The site on the target, a peptidase from an Actinomycetes bacterium, posed a mixed chemical problem. A helix displayed leucine and tyrosine side chains among charged neighbors, while adjoining segments offered acidic groups and exposed backbone. A binder had to cover the nonpolar patch and still accommodate its polar border.

Target sequence: MTLKISAEHVEAIFAQSVAEYPDECCGVILGPEGSDFAQVLKPMVNSAHSPTFYEFDSKDLLSLYRELDDNSQEIVVVYHSHTETEAYPSRTDIAYASEPNAHYVLVSTRKEIAPEREFRSYRIIDGAVTEEPVEIIAAIGE

Starting minibinder, 86 residues: GENEIFDRLLKFFEKFIKKLKERGFPPSAINKFRKILYRLFAKAQKKDGGFDEDSLEELLEEAKEEFREIAEKNDVDFDELLEALT

Here is the predicted structure of the unmutated complex.
């Protein structure tokens, strides 16, 4: 299934990745239940503070789950950045993946200049990684 | 401001997560436990940061079967783990 994401959100993810370098950045994008439509960008603190690993901050997780319950939304995208390697899930990323219905998006700061910038989307289901296409849309979900 | 009860519960559940890691739970199963715990906390937390203890106990009972299923899929005795937390 094709992830639908706004150009504004793509640029925001890259900006976050640059701003948090040399640490990995992370976050989620919310949308309607059963949707591939990424609407609400929620950057999250990487509590690991690490260039090679990410973990969502506990307070941000609590806030996230309150928002999901309040607005009948789902996690459509789980994203993080790599700092020195390609935008492909590491063995650790694959082992930690627990959202089979989400698009796992990776970016990398190793190539910051478009068109060489890496923005990739994957499904990670029971340890199997499948790359999927991304459709850039004009509309920003609100 | 942060509720002191939430900070204490978070610390307690992070110890539970550490025990899961020590028992060799797969990282994906650990993330599923974290998801259930934080979703439970979000539902139980009042707007002022406090917790309704009766609601939390009810939600924990409802979530136990889901926790058990995850533990059994990973060959871990959930009742033993639950006792280690108390």

All complexes were modeled, and every outcome was a prediction drawn from those models rather than a measurement.

In the starting design, binder helix 2 ran from target Ala95 and Tyr96 to target Tyr65 and Arg66, while helix 1 met target Ser58 and Leu62. Each candidate was made from, and compared with, the best design so far, called the parent. Residues belong to the binder unless marked as the target's.

## Candidate 1

Ala42, which lay on helix 2 against target Tyr65 and Arg66, was changed to Lys. Predicted affinity fell sharply. The model no longer placed the binder reliably, suggesting that a long cationic side chain fitted poorly where a methyl group had sat.

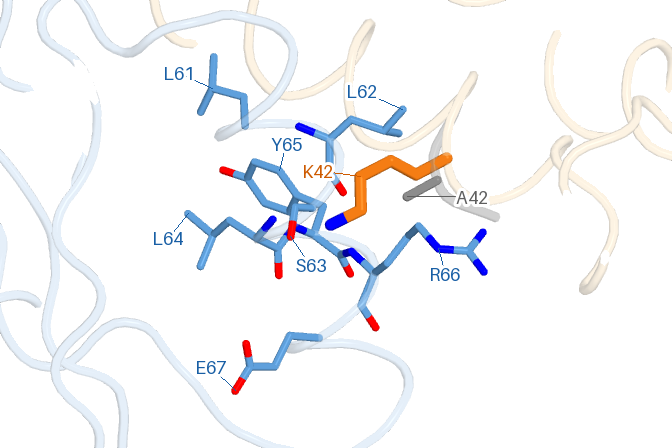
Ala42 to Lys, overlaid on the parent's pose, with the old side chain gray, the new one orange and target residues, including Tyr65 and Arg66, blue. Dashes in these pictures mark polar contacts in a single prediction; the text goes by what most predictions agree on, which may be fewer bonds.

## Candidate 2

Ala42 to Gln put a neutral amide at the same contact with target Tyr65 and Arg66. The candidate ranked far worse than the parent and had no dependable binding geometry. Because Gln is uncharged, size was a likelier shared cause than charge.

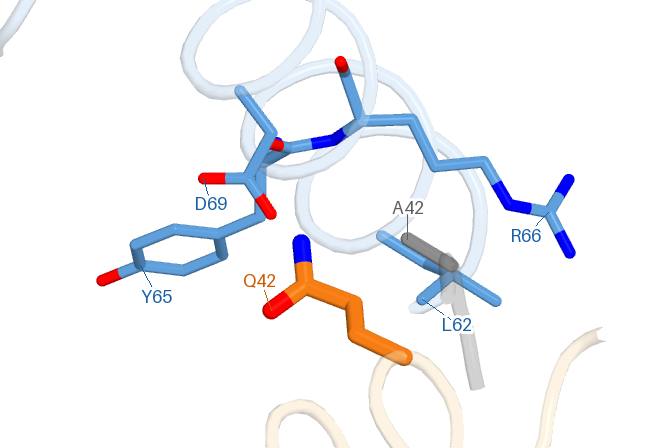
Ala42 to Gln, with target Leu62, Tyr65, Arg66 and Asp69.

## Candidate 3

The replacements were Glu2 to Asp, Lys43 to Phe and Gln45 to Val. Glu2 had no stable target contact, while on helix 2 Lys43 grazed target Asp69 and Gln45 grazed target Leu62 and Arg66. The candidate scored below the parent. Its placement was uncertain, so contacts could not identify the responsible change.

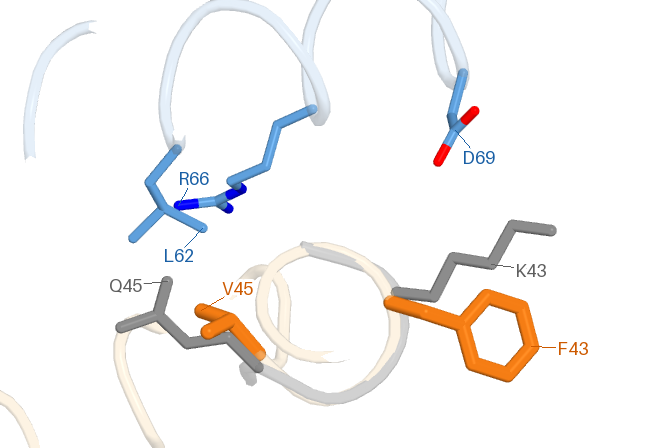
Gln45 to Val and Lys43 to Phe, with target Leu62, Arg66 and Asp69.

## Candidate 4

Ala84 to Leu altered a helix 4 position with no lasting target contact. Predicted affinity rose greatly, and the candidate became the parent.

Leu84 also stayed off the interface. Elsewhere, Arg34 gained contact with target Leu61 and Phe41 with target Leu62, while Phe6 left target Leu62, Leu10 left target Ser58, and Glu14 lost its hydrogen bond to that serine. The larger nonpolar side chain may have improved the binder's own packing and adjusted how helix 2 was presented.

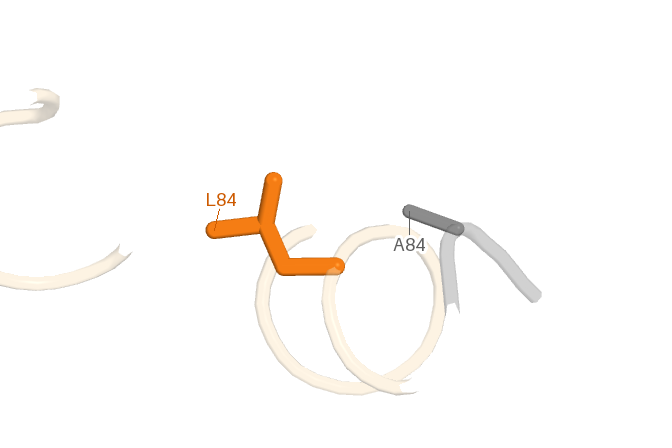
Ala84 to Leu, with no target residue near enough to be drawn.

## Candidate 5

Lys18 to Ala was combined with Asn31 to Glu and Gln45 to Met. Lys18 lacked a regular target partner, whereas Asn31 hydrogen-bonded to the backbone of target Tyr96 and Gln45 to target Arg66. The candidate was far inferior by the score.

Both hydrogen bonds disappeared, leaving Glu31 resting against target Tyr96 and Met45 against target Leu62. Glutamate lacks asparagine's hydrogen-bond donor, a plausible liability, although its effect was not isolated.

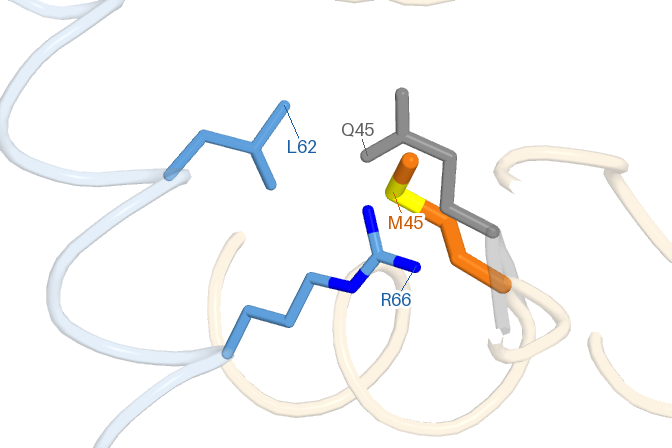
Gln45 to Met, with target Leu62 and Arg66.

## Candidate 6

This candidate carried Lys19 to Arg, Lys21 to Arg and Lys32 to Ile. Lys19 made no persistent target contact, Lys21 formed a salt bridge from helix 1 to target Glu55, and Lys32 lay against target Ser98. It ranked worse than the parent. Arg21 kept the bridge and Ile32 only brushed target Ser98, but the decline could not be assigned to one replacement.

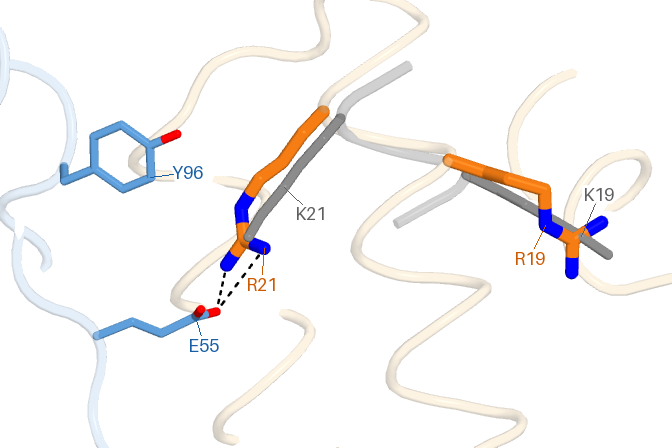
Lys21 to Arg and Lys19 to Arg, with target Glu55 and Tyr96.

## Candidate 7

Asn31 to Glu, at the hydrogen bond to the target Tyr96 backbone, was paired with Leu59 to Val, off the interface in helix 3. Predicted affinity fell. Glu31 lay against target Ser98 without that bond, and gains elsewhere, including a salt bridge from Asp7 to target Lys59, did not compensate. Both Glu31 candidates thus pointed toward a preference for the amide, though neither tested it alone.

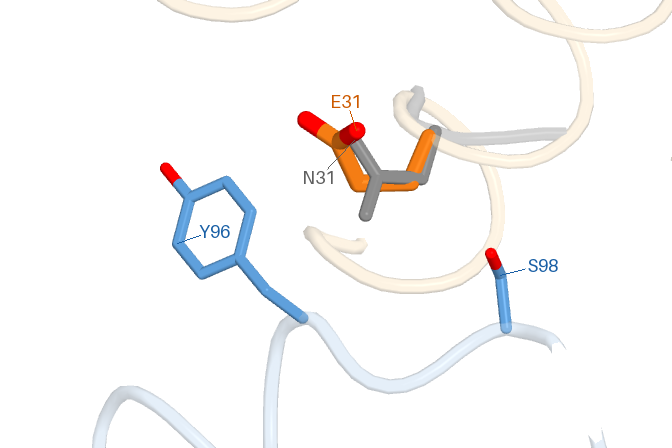
Asn31 to Glu, with target Tyr96 and Ser98.

## Candidate 8

Phe13 to Ala, Ser28 to Asn and Lys32 to Ile were made together. Phe13 had no stable target contact, Ser28 shared a backbone-to-backbone hydrogen bond with target Ala95, and Lys32 touched target Ser98. The candidate scored above the parent, and all three replacements were carried forward.

Asn28 and Ile32 preserved those contacts, and Lys35 gained a hydrogen bond to target Ser98. Arg34 lost its salt bridge to target Glu55, and Phe41 loosened from target Leu62. A better fit around target Ser98 was one possible explanation, but the credit belonged to the set.

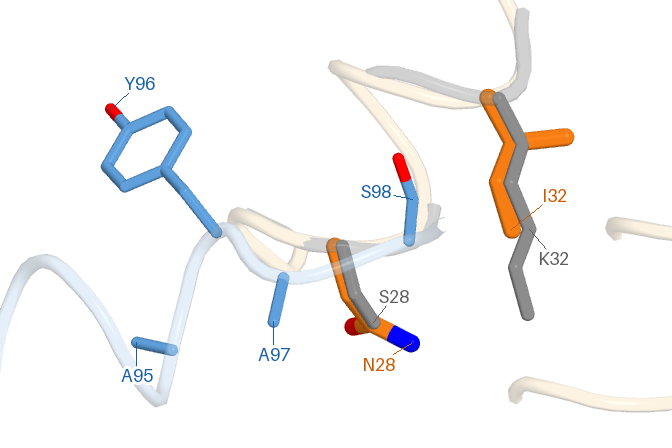
Ser28 to Asn and Lys32 to Ile, with target Ala95 through Ser98.

## Candidate 9

Helix 2 received Asn28 to Phe, Arg34 to Trp and Phe41 to His. Asn28 bonded to target Ala95, Arg34 touched target Leu61 and hydrogen-bonded to the backbone of target Phe56, and Phe41 skimmed target Leu62. The result ranked far worse.

Phe28 retained the backbone bond and His41 settled against target Leu62, but Trp34 held no consistent contact. Lys35 also lost its hydrogen bond to target Ser98. Removing arginine's long, flexible donor probably contributed, though the other replacements may have too.

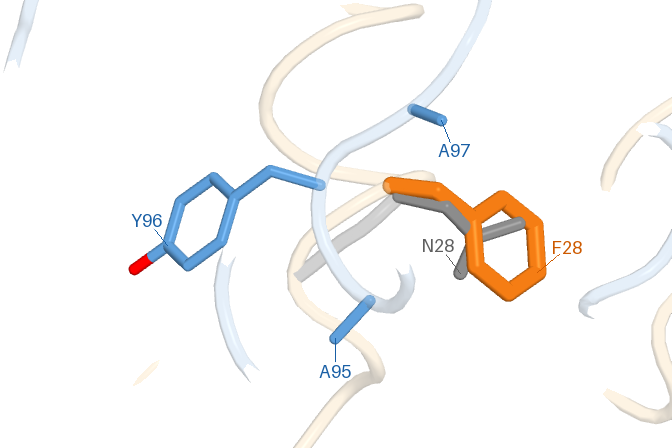
Asn28 to Phe, with target Ala95, Tyr96 and Ala97.

## Candidate 10

Arg34 to Lys changed the residue contacting target Phe56 and Leu61, and Ala42 to Arg changed the one against target Tyr65 and Arg66. The candidate scored far below the parent, and no trustworthy complex emerged. This matched the earlier signs of crowding at position 42, although a cost from Lys34 could not be excluded.

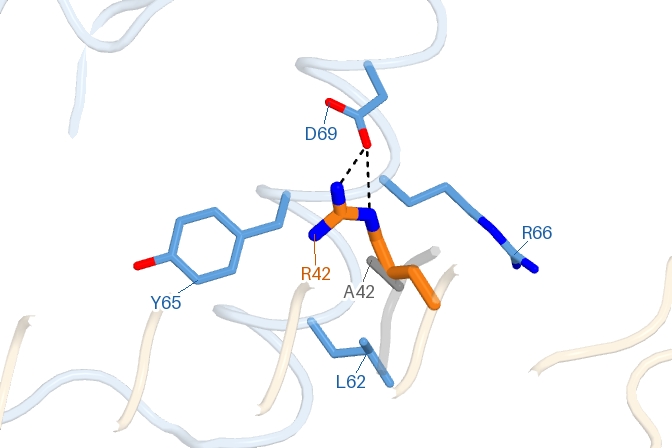
Ala42 to Arg, with target Leu62, Tyr65, Arg66 and Asp69.

## Candidate 11

Lys21 to Arg was tested alone at the salt bridge to target Glu55. Predicted affinity was essentially unchanged, and the parent was kept. Arg21 maintained the bridge, suggesting that either cation served. Lys46 lost its salt bridges to target Asp69 and Asp70 without evident cost.

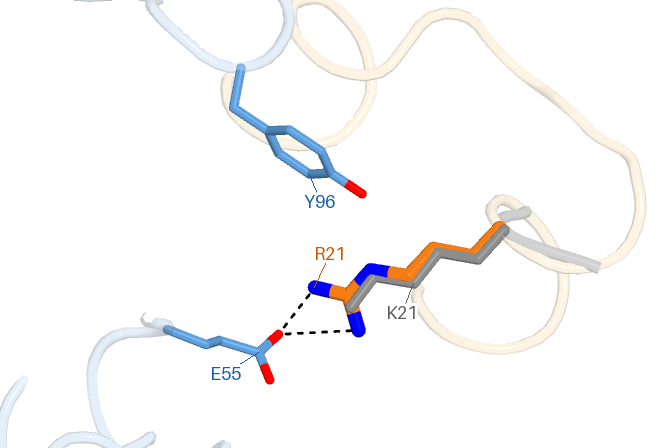
Lys21 to Arg, with target Glu55 and Tyr96.

## Candidate 12

Asn28 to Asp placed a charge on the residue whose backbone bonded to target Ala95. The candidate was inferior by the score. That bond survived, but Lys35 lost its hydrogen bond to target Ser98 and its packing against target Glu99, and Gln45 lost its hydrogen bond to target Arg66. Since Asp and Asn are similar in shape, the likely cause was negative charge near a target segment bearing Glu99.

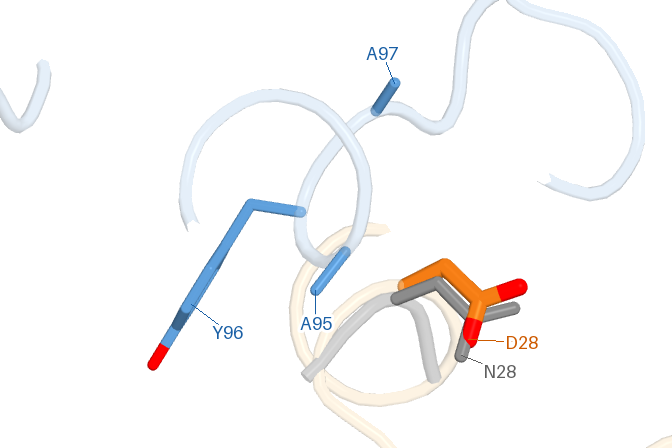
Asn28 to Asp, with target Ala95, Tyr96 and Ala97.

## Candidate 13

Leu10 to Met accompanied Gln45 to Met. Leu10 had rested against target Lys59 and Leu62, and Gln45 had touched and hydrogen-bonded to target Arg66. The candidate ranked better and became the parent.

Both methionines contacted target Leu62, and Met45 also lay along target Arg66. Flexible nonpolar chains covering the leucine plausibly outweighed the lost hydrogen bond. Neither replacement was isolated, and Met45 had also appeared in the much poorer candidate 5.

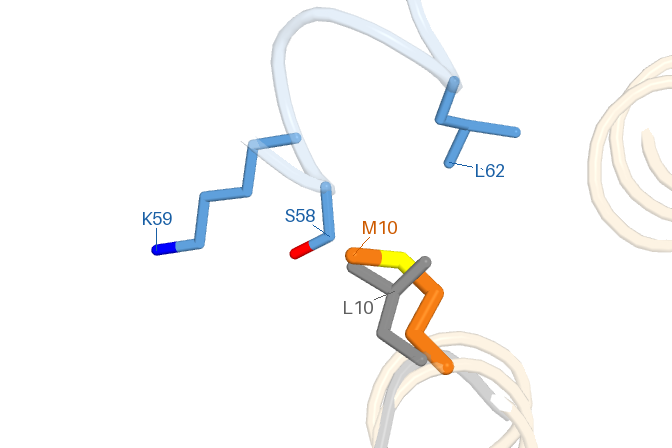
Leu10 to Met, with target Ser58, Lys59 and Leu62.

## Candidate 14

Lys21 to Gly removed the side chain that paired with target Glu55. The candidate scored about level with the parent and was not adopted. Gly21 had no lasting contact, but Arg34 switched from leaning on target Glu55 to forming a salt bridge with it, which may have compensated.

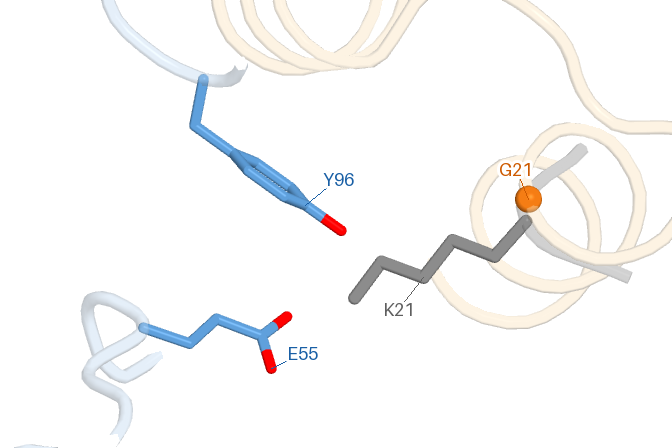
Lys21 to Gly, with target Glu55 and Tyr96.

## Candidate 15

Lys35 to Val and Tyr38 to Glu altered the middle of helix 2. Lys35 had touched target Tyr65, hydrogen-bonded to target Ser98 and paired with target Glu99, while Tyr38 had covered target Ser58, Leu61 and Leu62. Predicted affinity fell steeply, and the binder's position became uncertain. Valine could not supply lysine's polar bonds, and glutamate would bring charge to the leucines; either or both could explain the loss.

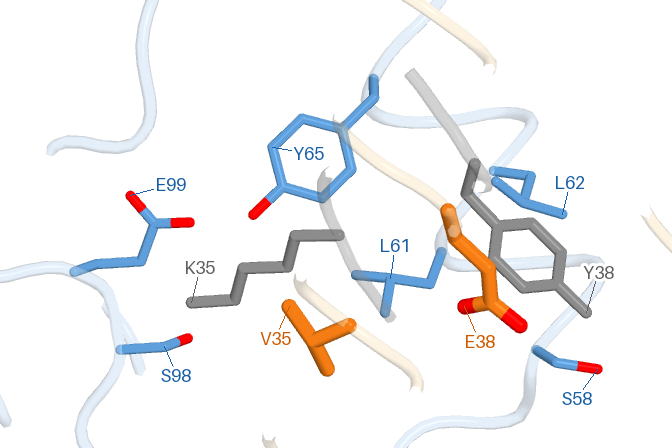
Tyr38 to Glu and Lys35 to Val, with target Leu61, Leu62, Tyr65, Ser98 and Glu99.

## Candidate 16

Glu22 to Lys reversed a helix 1 charge that had no regular target partner. The ranking hardly moved, and the parent remained. Lys22 found no partner either, consistent with a position of little importance to the interface.

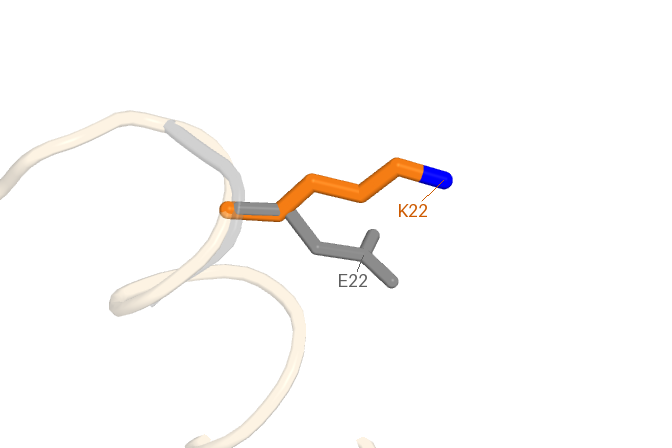
Glu22 to Lys, with no target residue near enough to be drawn.

## Candidate 17

Glu2 to Arg, Glu69 to Val and Leu81 to Val changed helices 1, 3 and 4 at positions without stable target contacts. The candidate was comparable by the score and was not carried forward. The new residues also stayed off the interface, which probably explained the tolerance.

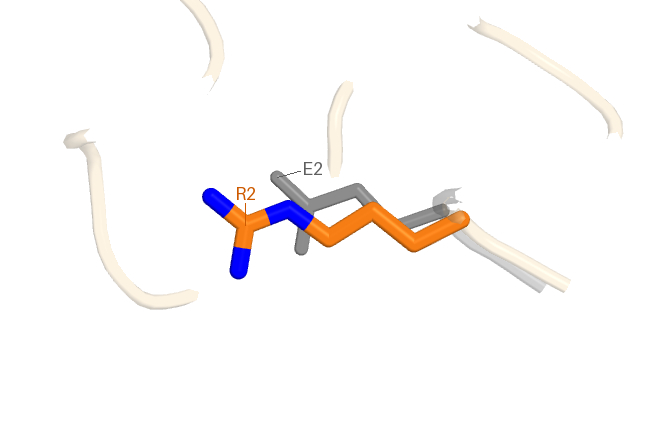
Glu2 to Arg, with no target residue close enough to appear.

## Candidate 18

Lys21 to Arg was combined with Phe33 to Leu in helix 2 and Glu57 to Ala in helix 3. Of the old residues, only Lys21 engaged the target, at Glu55. The candidate ranked worse.

Arg21 kept that salt bridge. Glu2 gained one with target Arg66, but Met45 lost contact with that arginine, and Lys35 no longer lay against target Glu99. Since Arg21 alone had been neutral in an earlier parent, the other replacements were likelier causes, perhaps acting through the binder's fold.

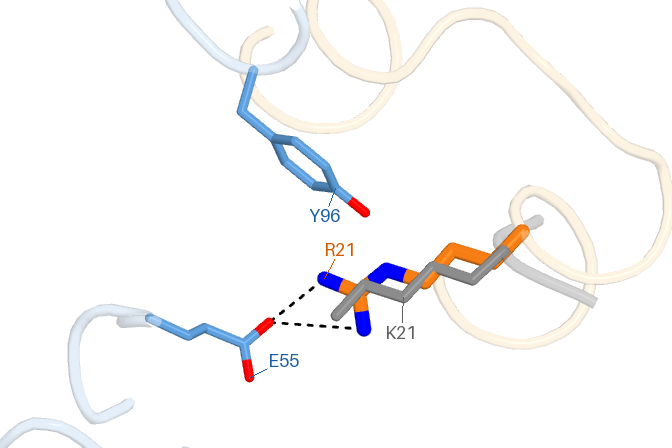
Lys21 to Arg, with target Glu55 and Tyr96.

## Final design and target preferences

Candidate 13 was the best overall, ranking far better than the start with a confidently modeled interface. It carried Leu10 to Met, Phe13 to Ala, Ser28 to Asn, Lys32 to Ile, Gln45 to Met and Ala84 to Leu.

Final sequence: GENEIFDRLMKFAEKFIKKLKERGFPPNAINIFRKILYRLFAKAMKKDGGFDEDSLEELLEEAKEEFREIAEKNDVDFDELLELLT

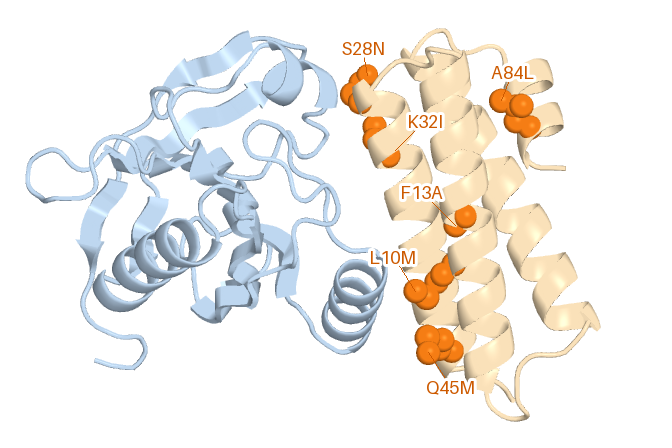
The final complex, with the target pale blue, the binder pale orange and side chains differing from the start as orange spheres.

The predictions favored an interface carried by helix 2, with aromatic Tyr38 over target Leu61 and Leu62, small Ala42 against target Tyr65 and Arg66, and nonpolar Met45 joining Met10 of helix 1 at target Leu62. At the polar border, they favored long cations, with Arg34 reaching the target Phe56 backbone and Lys35 reaching target Ser98 and Glu99. Neutral residues suited positions 28 and 31, which bonded to the backbone of target Ala95 and Tyr96. Many of these preferences rested on combined replacements.

The changes to avoid were longer side chains at position 42, an acid at 28 and probably at 31, and the joint loss of Lys35 and Tyr38. The salt bridge from position 21 appeared dispensable. Beyond the interface, the predictions strongly favored Leu over Ala at position 84, probably as support for the binder's own fold.